Researcher: The target is an mRNA interferase from Flavobacteriales, with this sequence: MKKAEIWNARLGDTKGSEQKGYRPVLIVSGDLLNTYAPVIWVCPLTTKIKDYHGDLILKPNKKNGLKEKSEVLAMHMRSISRDRLVNKIGKISTSKLEELRGSLNEILNMD

The starting minibinder is: SKEEIKLMTKVMMAAMQGDMAGTEKYLQELAKEMGYKKLSPKVQKKLIKAIFSGKVAANELSEEVKKLVNQ

Backbone model:
């Protein structure tokens, strides 16, 4: 599990009761944390494009493994247990990940 | 609000980086921005647990603060 990877993840806490809790996520934490910490930090993806300020919009390609245009929901960033990451879908470029991280930092400077 | 969004982002970024002092600081600033008094050690511990257990996303943090303060 590495930064900038896209994984299928079980986000709901109640197993078997909600299919909506199963969705693609982008790993946004650094690889030192991803290797040694009990939790991994992610942003979920959605195909319902709202184009919120700071969100990444991803077109499907061979490398990211997405089937539809997707939005990375920056304000839905959360930690998850490693056990909730089911299978790797693909990866985005490091430059795309840094674009998202830069947008989060810009929110901090919006006065 | 705009300032609340900024503070929620600061909390989650500090938590992701393992900066516990920053996480605690920004949680207190968020509560103050929302009009609450200083968070008790008990409420702060519950908030930190919620963040690191994956119970709350960044955009849900204000509602969790309100919930725990009003218990």
């Amino acid at each position: 599990m590495k930064k900038a990877e896209i994984w299928n993840a079980r986000l709901g806490d109640t197993k078997g009761s909600e299919q909506k809790g199963y969705r693609p996520v982008l790993i946004v934490s650094g690889d030192l944390l991803n290797t040694y910490a009990p939790v991994i930090w992610v942003c979920p993806l959605t195909t319902k494009i709202k184009d919120y300020h700071g969100d990444l919009i991803l077109k499907p390609n061979k490398k990211n493994g997405l089937k539809e245009k997707s939005e990375v929901l920056a304000m839905h960033m959360r930690s998850i247990s490693r056990d909730r990451l089911v299978n790797k879908i693909g990866k985005i470029s490091t430059s795309k990940l840094e674009e998202l991280r830069g947008s989060l930092n810009e929110i901090l400077n919006m006065d | 609000s705009k300032e609340e969004i900024k503070l929620m982002t600061k909390v989650m970024m500090a938590a992701m980086q393992g900066d516990m002092a920053g996480t605690e600081k920004y949680l207190q600033e968020l509560a103050k921005e929302m009009g609450y008094k200083k968070l008790s050690p008990k409420v702060q511990k519950k908030l930190i647990k919620a963040i690191f257990s994956g119970k709350v996303a960044a955009n849900e943090l204000s509602e969790e603060v309100k919930k725990l303060v009003n218990q």

Modeller: All the structures and binding changes discussed here are computational predictions, not experimental observations.

Researcher: What happens with K6A and F52I in the binder?

Modeller: K6, on helix 1, grazes target I107, L108, M110 and D111, while F52, on helix 3, rests against target W41. The mutant is inferior by the score and has no reliable bound pose. Losing an aromatic partner for the tryptophan may be costly, but the two effects cannot be separated.

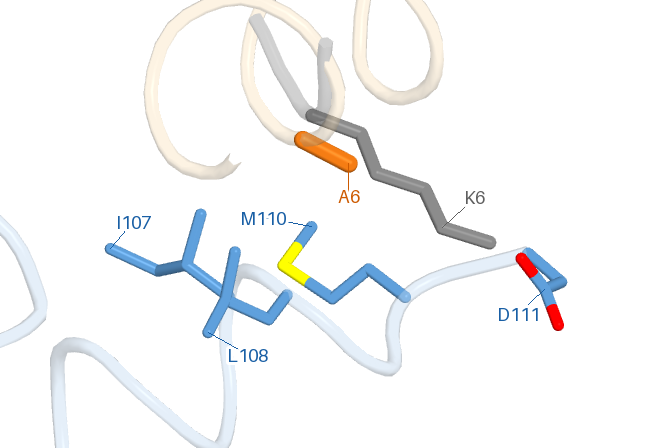
Binder K6A, with the old side chain gray, the new one orange, and target I107, L108, M110 and D111 blue. Each close-up shows one of several predicted models, with close polar atoms joined by dashes; some don't hold up in repeat predictions, and the text doesn't count them.

Researcher: What about S53T alone?

Modeller: S53, on helix 3, only brushes target S79. The score is essentially unchanged, so the parent sequence stays. Threonine makes the same faint contact, suggesting that its extra methyl group finds little to engage.

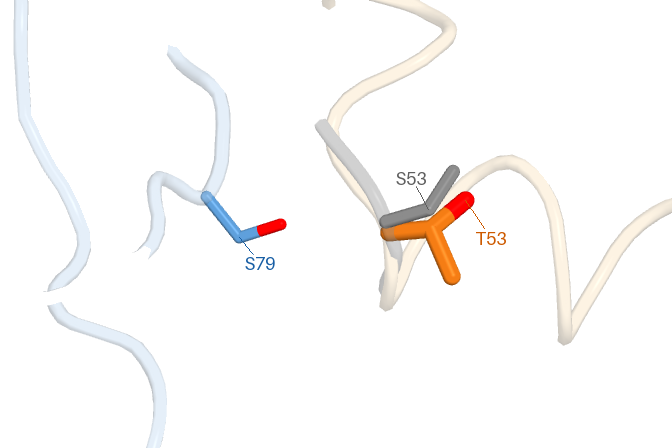
Binder S53T beside target S79.

Researcher: How do K10H and A57F fare together?

Modeller: K10, on helix 1, lies against target L108, and A57, in the loop before helix 4, nestles against target H76 and R78. By the score, this pair is inferior. No dependable pose emerges. Phenylalanine may crowd the loop, or histidine may fail to replace the packing of lysine's long chain.

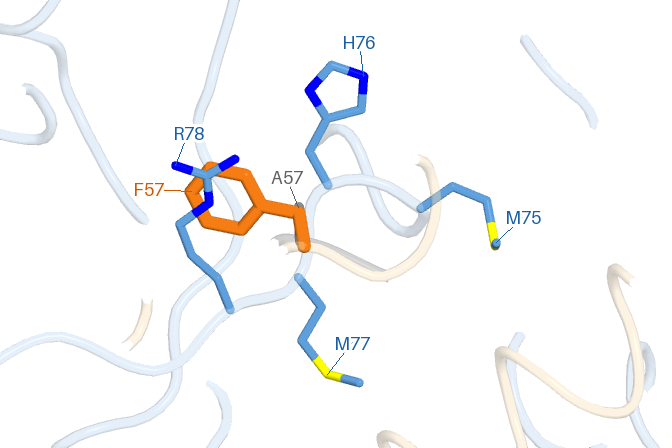
Binder A57F, overlaid on the parent pose, with target M75, H76, M77 and R78.

Researcher: And A15R with A57L?

Modeller: A15, on helix 1, touches target W41, and A57 sits against target H76 and R78. The mutant scores as inferior, and its placement is uncertain. Both substitutions enlarge a small interface residue, so crowding is plausible at either site.

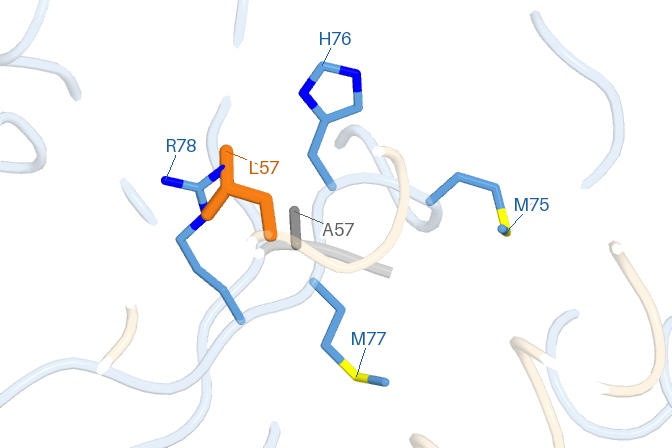
Binder A57L, overlaid on the parent pose, near target H76 and R78.

Researcher: What do M13Q and E60Q do?

Modeller: M13, on helix 1, contacts target M77 and L104, whereas E60, on helix 4, just reaches target R78. The result is inferior by the score, with no trustworthy pose. Glutamine may fit position 13 poorly, or neutralizing E60 may remove an attraction to the arginine.

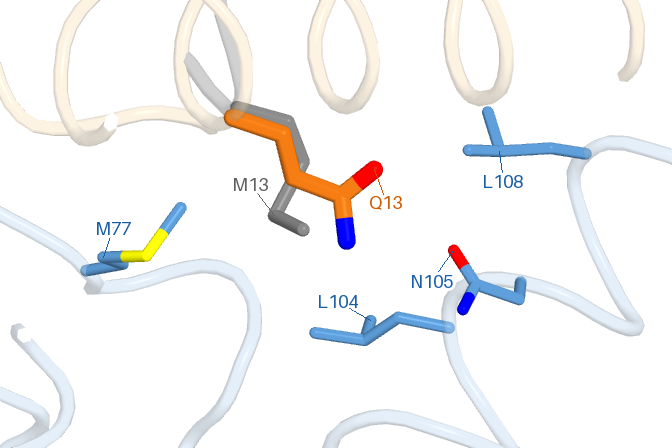
Binder M13Q with target M77, L104, N105 and L108.

Researcher: Does I5Y change anything?

Modeller: I5, early in helix 1, leans on target M75. The mutant is about level with the parent sequence and is not kept. Tyrosine meets the same methionine, so there seems to be room for a ring but no reward for it.

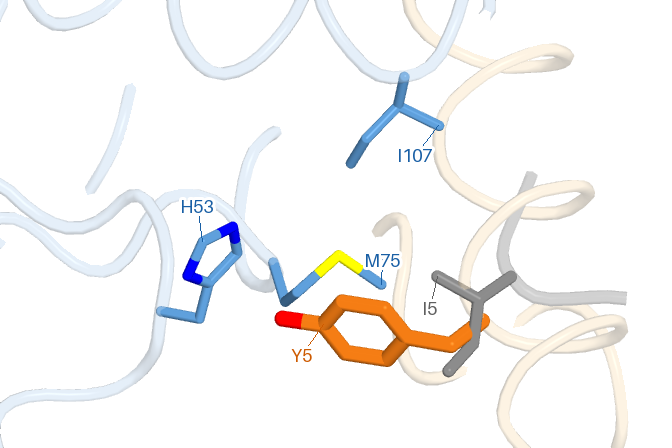
Binder I5Y with target H53, M75 and I107.

Researcher: What about I5L with A15E?

Modeller: I5 contacts target M75, and A15 contacts target W41. This mutant is inferior by the score and cannot be placed with confidence. Since position 5 tolerates tyrosine, I suspect the larger, charged glutamate beside the tryptophan, though leucine is not cleared.

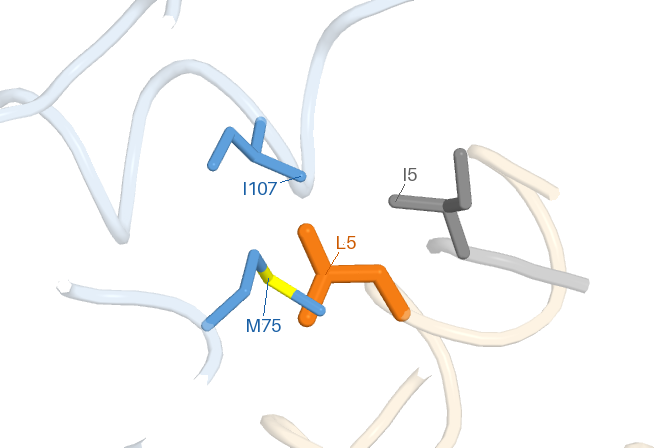
Binder I5L, overlaid on the parent pose, with target M75 and I107.

Researcher: How does T9W with A57Y come out?

Modeller: T9, on helix 1, sits against target I107 and L108, and A57 against target H76 and R78. The score marks the pair as inferior, and the bound arrangement is unresolved. Either large ring could overfill a space that holds a small residue.

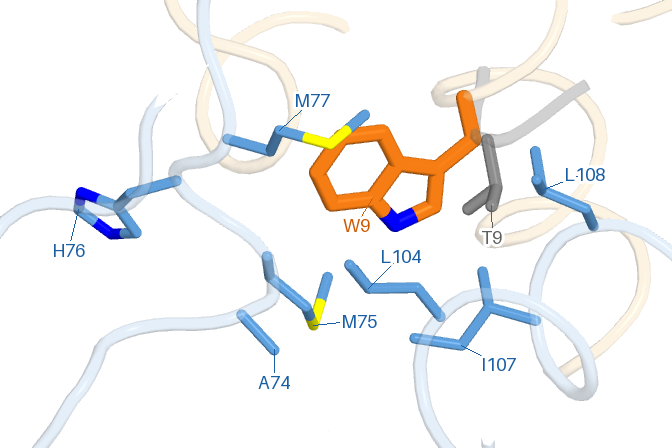
Binder T9W among target M75, M77, L104, I107 and L108.

Researcher: And T9I by itself?

Modeller: T9 brings a polar hydroxyl to the greasy target residues I107 and L108. The mutant is superior by the score and becomes the parent sequence. I9 keeps both contacts and adds target M75. Elsewhere, binder K2 reaches target D111, while binder M13 and N59 lose their packing against target L104 and H76, respectively. Isoleucine is branched like threonine but nonpolar and slightly larger, which probably suits this hydrophobic patch.

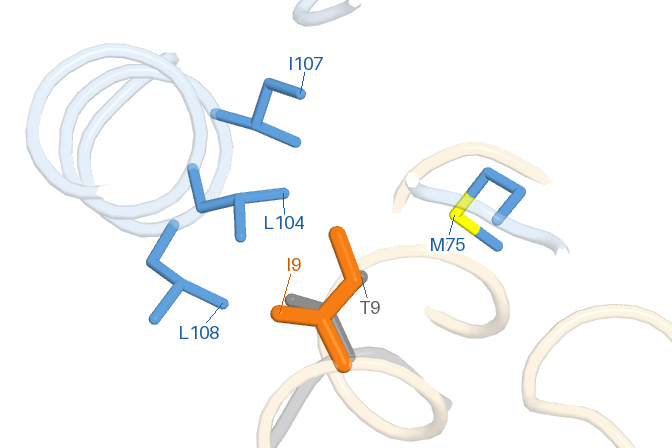
Binder T9I with target M75, L104, I107 and L108.

Researcher: What follows from adding E4I and S53E?

Modeller: E4, on helix 1, has no lasting contact with the target, and S53 skims target S79. By the score the pair is superior, so both substitutions carry forward. I4 still makes no stable contact and E53 still only skims that serine, so the contacts do not explain the gain.

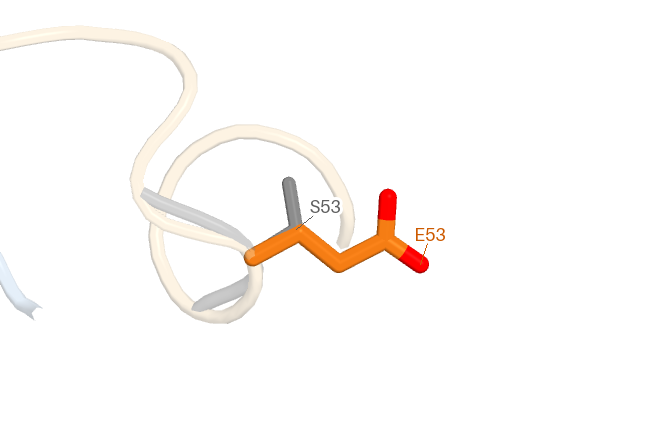
Binder S53E, with no target residue near enough to draw.

Researcher: What about G54N and A58I?

Modeller: The backbone of loop residue G54 hydrogen-bonds to target S79. A58, on helix 4, touches target M75 and forms a backbone-to-backbone hydrogen bond with target M77. The score is roughly a tie, and neither substitution is kept. N54 trades its bond for packing against target I80, while I58 packs and makes backbone bonds with both methionines. Binder I9 gains target L104, and binder M16 replaces M12 against target M77. Gains and losses may cancel.

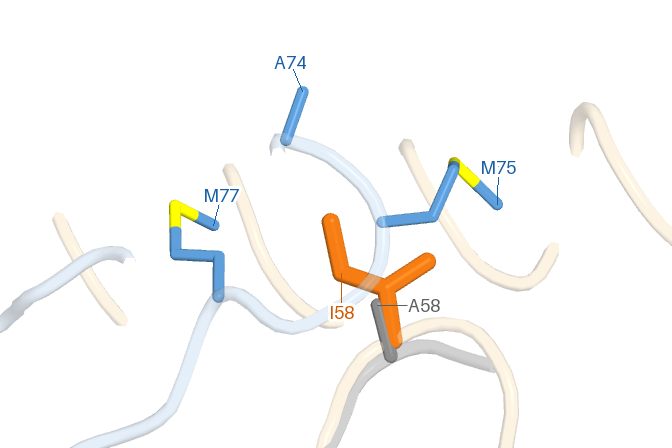
Binder A58I with target A74, M75 and M77.

Researcher: How do I51L and A57G perform?

Modeller: I51, on helix 3, now lies against target W41 and bonds through its backbone to target S79. A57 contacts target H76 and R78. The mutant is inferior by the score. L51 keeps the bond but leaves the tryptophan, and G57 only grazes target M77 and R78. Binder N59 loses its hydrogen bond to target H76, and binder M16 exchanges target S29 for M77. Reduced packing at either site, or a floppier loop, could be responsible.

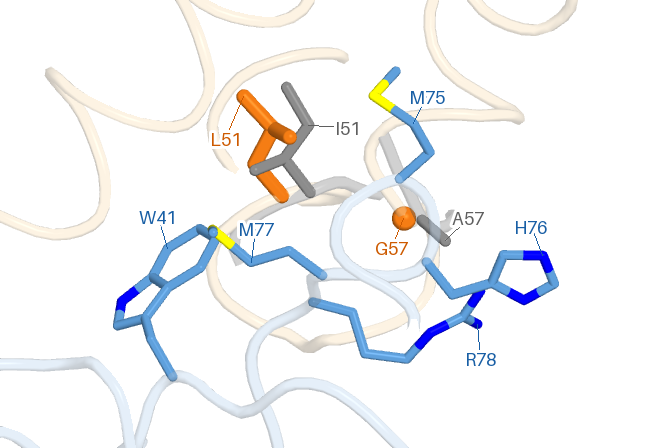
Binder A57G and I51L with target W41, M75, H76, M77 and R78.

Researcher: And I51V with N59K?

Modeller: I51 engages target W41 and S79. N59, on helix 4, packs against target M75, bonds to its backbone and also hydrogen-bonds to target H76. This combination scores as inferior. V51 preserves its contacts, and K59 retains those with the methionine but merely rests against the histidine. That missing hydrogen bond is the likelier cause, though valine may contribute.

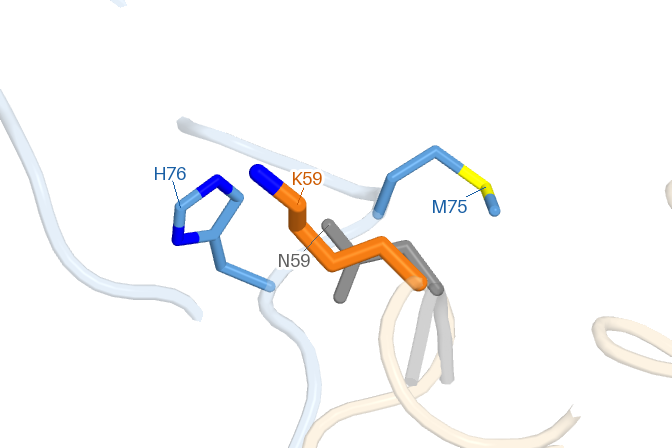
Binder N59K beside target M75 and H76.

Researcher: What does N59F do alone?

Modeller: N59 again starts with its target M75 contacts and its hydrogen bond to target H76. Phenylalanine is inferior by the score. It keeps the backbone bond and touches both residues, but its side chain cannot form the bond to histidine. As with lysine, packing appears to be a poor replacement for asparagine's polar contact.

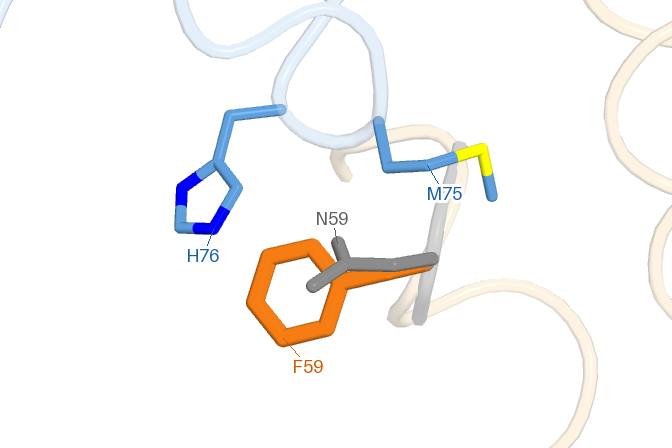
Binder N59F beside target M75 and H76.

Researcher: What happens with K38E and A58M?

Modeller: K38 sits in a loop without persistent target contact. A58 touches target M75 and bonds to the backbone of target M77. The mutant is far superior by the score and becomes the parent sequence. M58 keeps that bond and packs against both methionines, and binder N59 regains packing against target H76. A flexible nonpolar chain may fit here more readily than branched isoleucine, but a contribution from the charge reversal at 38 cannot be excluded.

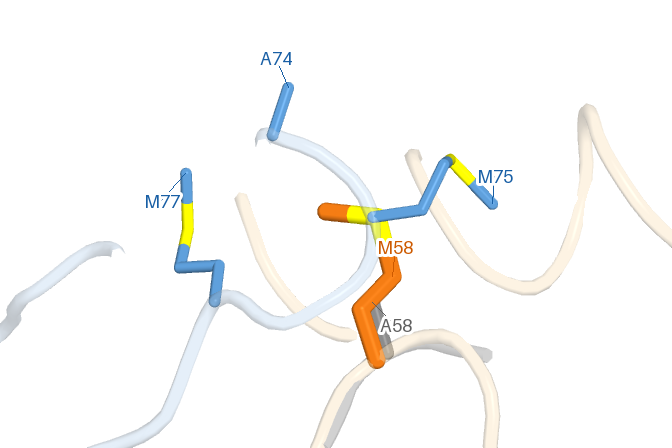
Binder A58M with target A74, M75 and M77.

Researcher: What about M58P?

Modeller: M58 lies across target M75 and M77, with a backbone bond to the latter. By the score, proline is far inferior, and no credible pose remains. It lacks the amide hydrogen for donating a backbone bond, constrains the chain and has less reach, any of which could matter here.

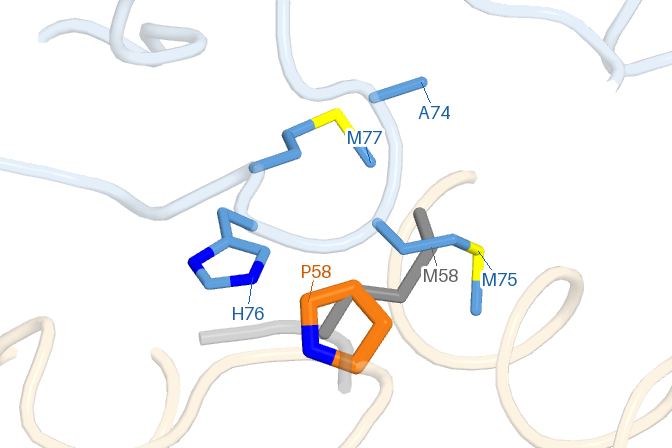
Binder M58P with target A74, M75, H76 and M77.

Researcher: How does M13R fare?

Modeller: In this parent sequence, M13 contacts target M77. The score hardly moves, so methionine stays. R13 instead hydrogen-bonds to target N105, which may compensate for the lost packing. This position apparently need not be hydrophobic.

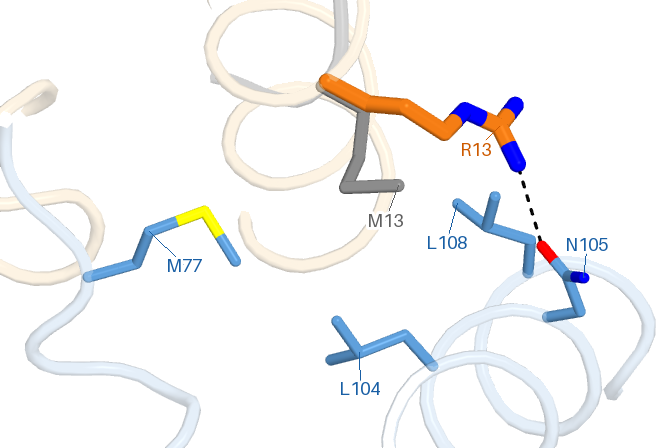
Binder M13R with target M77, L104, N105 and L108.

Researcher: And K6Y with M12A?

Modeller: K6 now rests on target L108 and hydrogen-bonds to the backbone of target M110, while M12, on helix 1, meets target W41. The pair is inferior by a wide margin in the score, with no reliable pose. Alanine probably leaves a gap beside the tryptophan, and tyrosine may not reproduce lysine's bond, but neither effect is isolated.

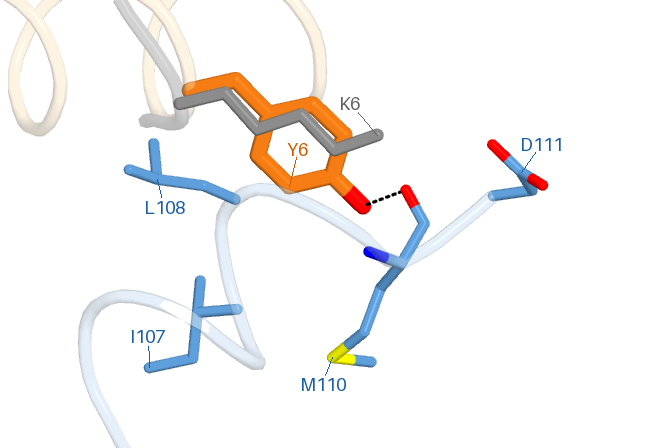
Binder K6Y with target I107, L108, M110 and D111.

Researcher: What do A57L and M58A give?

Modeller: A57 fits against target H76 and R78, and M58 against target M75 and M77. The mutant is far inferior by the score, and its position on the target is uncertain. Alanine at 58 probably sacrifices packing, yet earlier designs hold a pose with it, so crowding by L57 is also suspect.

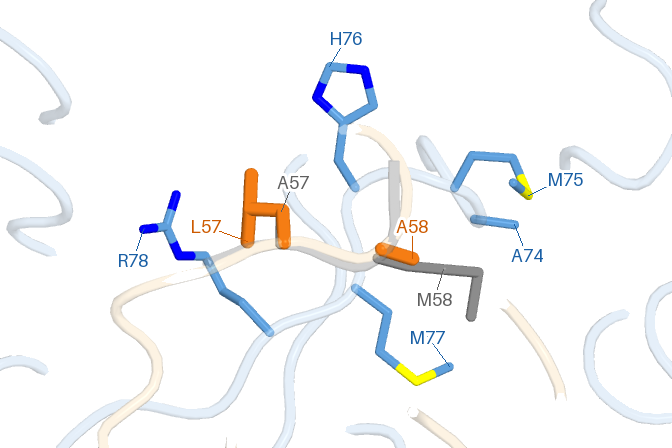
Binder M58A and A57L, overlaid on the parent pose, with target A74, M75, H76, M77 and R78.

Researcher: Which design is best overall?

Modeller: The one carrying E4I, T9I, K38E, S53E and A58M is far superior to the start by the score, and its interface is confidently predicted. Its sequence is: SKEIIKLMIKVMMAAMQGDMAGTEKYLQELAKEMGYKELSPKVQKKLIKAIFEGKVAMNELSEEVKKLVNQ

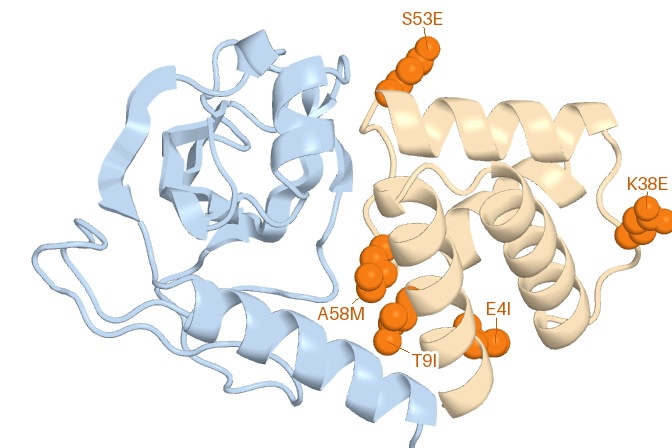
The final complex, with the target pale blue, the binder pale orange and the side chains changed from the start as orange spheres.

Researcher: What does this target want from a binder?

Modeller: The predictions favor medium-sized nonpolar side chains on its hydrophobic surface. The clearest case is binder I9 against target M75, L104, I107 and L108. Binder M58 across target M75 and M77 also looks favorable, although its gain is shared with K38E. Binder M12, A15, M16, I51 and F52 surround target W41, and every mutant altering that group is inferior, though each carries a second substitution.

The favored design also keeps specific hydrogen bonds. The backbones of binder 58 and 59 pair with those of target M77 and M75, the backbones of binder I51 and G54 reach target S79, and binder K6 bonds to target M110. Binder position 59 is best served by asparagine, which bonds to target H76.

The predictions argue against proline at binder 58 and phenylalanine at 59. With less certainty, because the substitutions come in pairs, they disfavor tryptophan at 9, large charged residues at 15, and either bulk or glycine at 57, leaving alanine the preferred choice at both 15 and 57.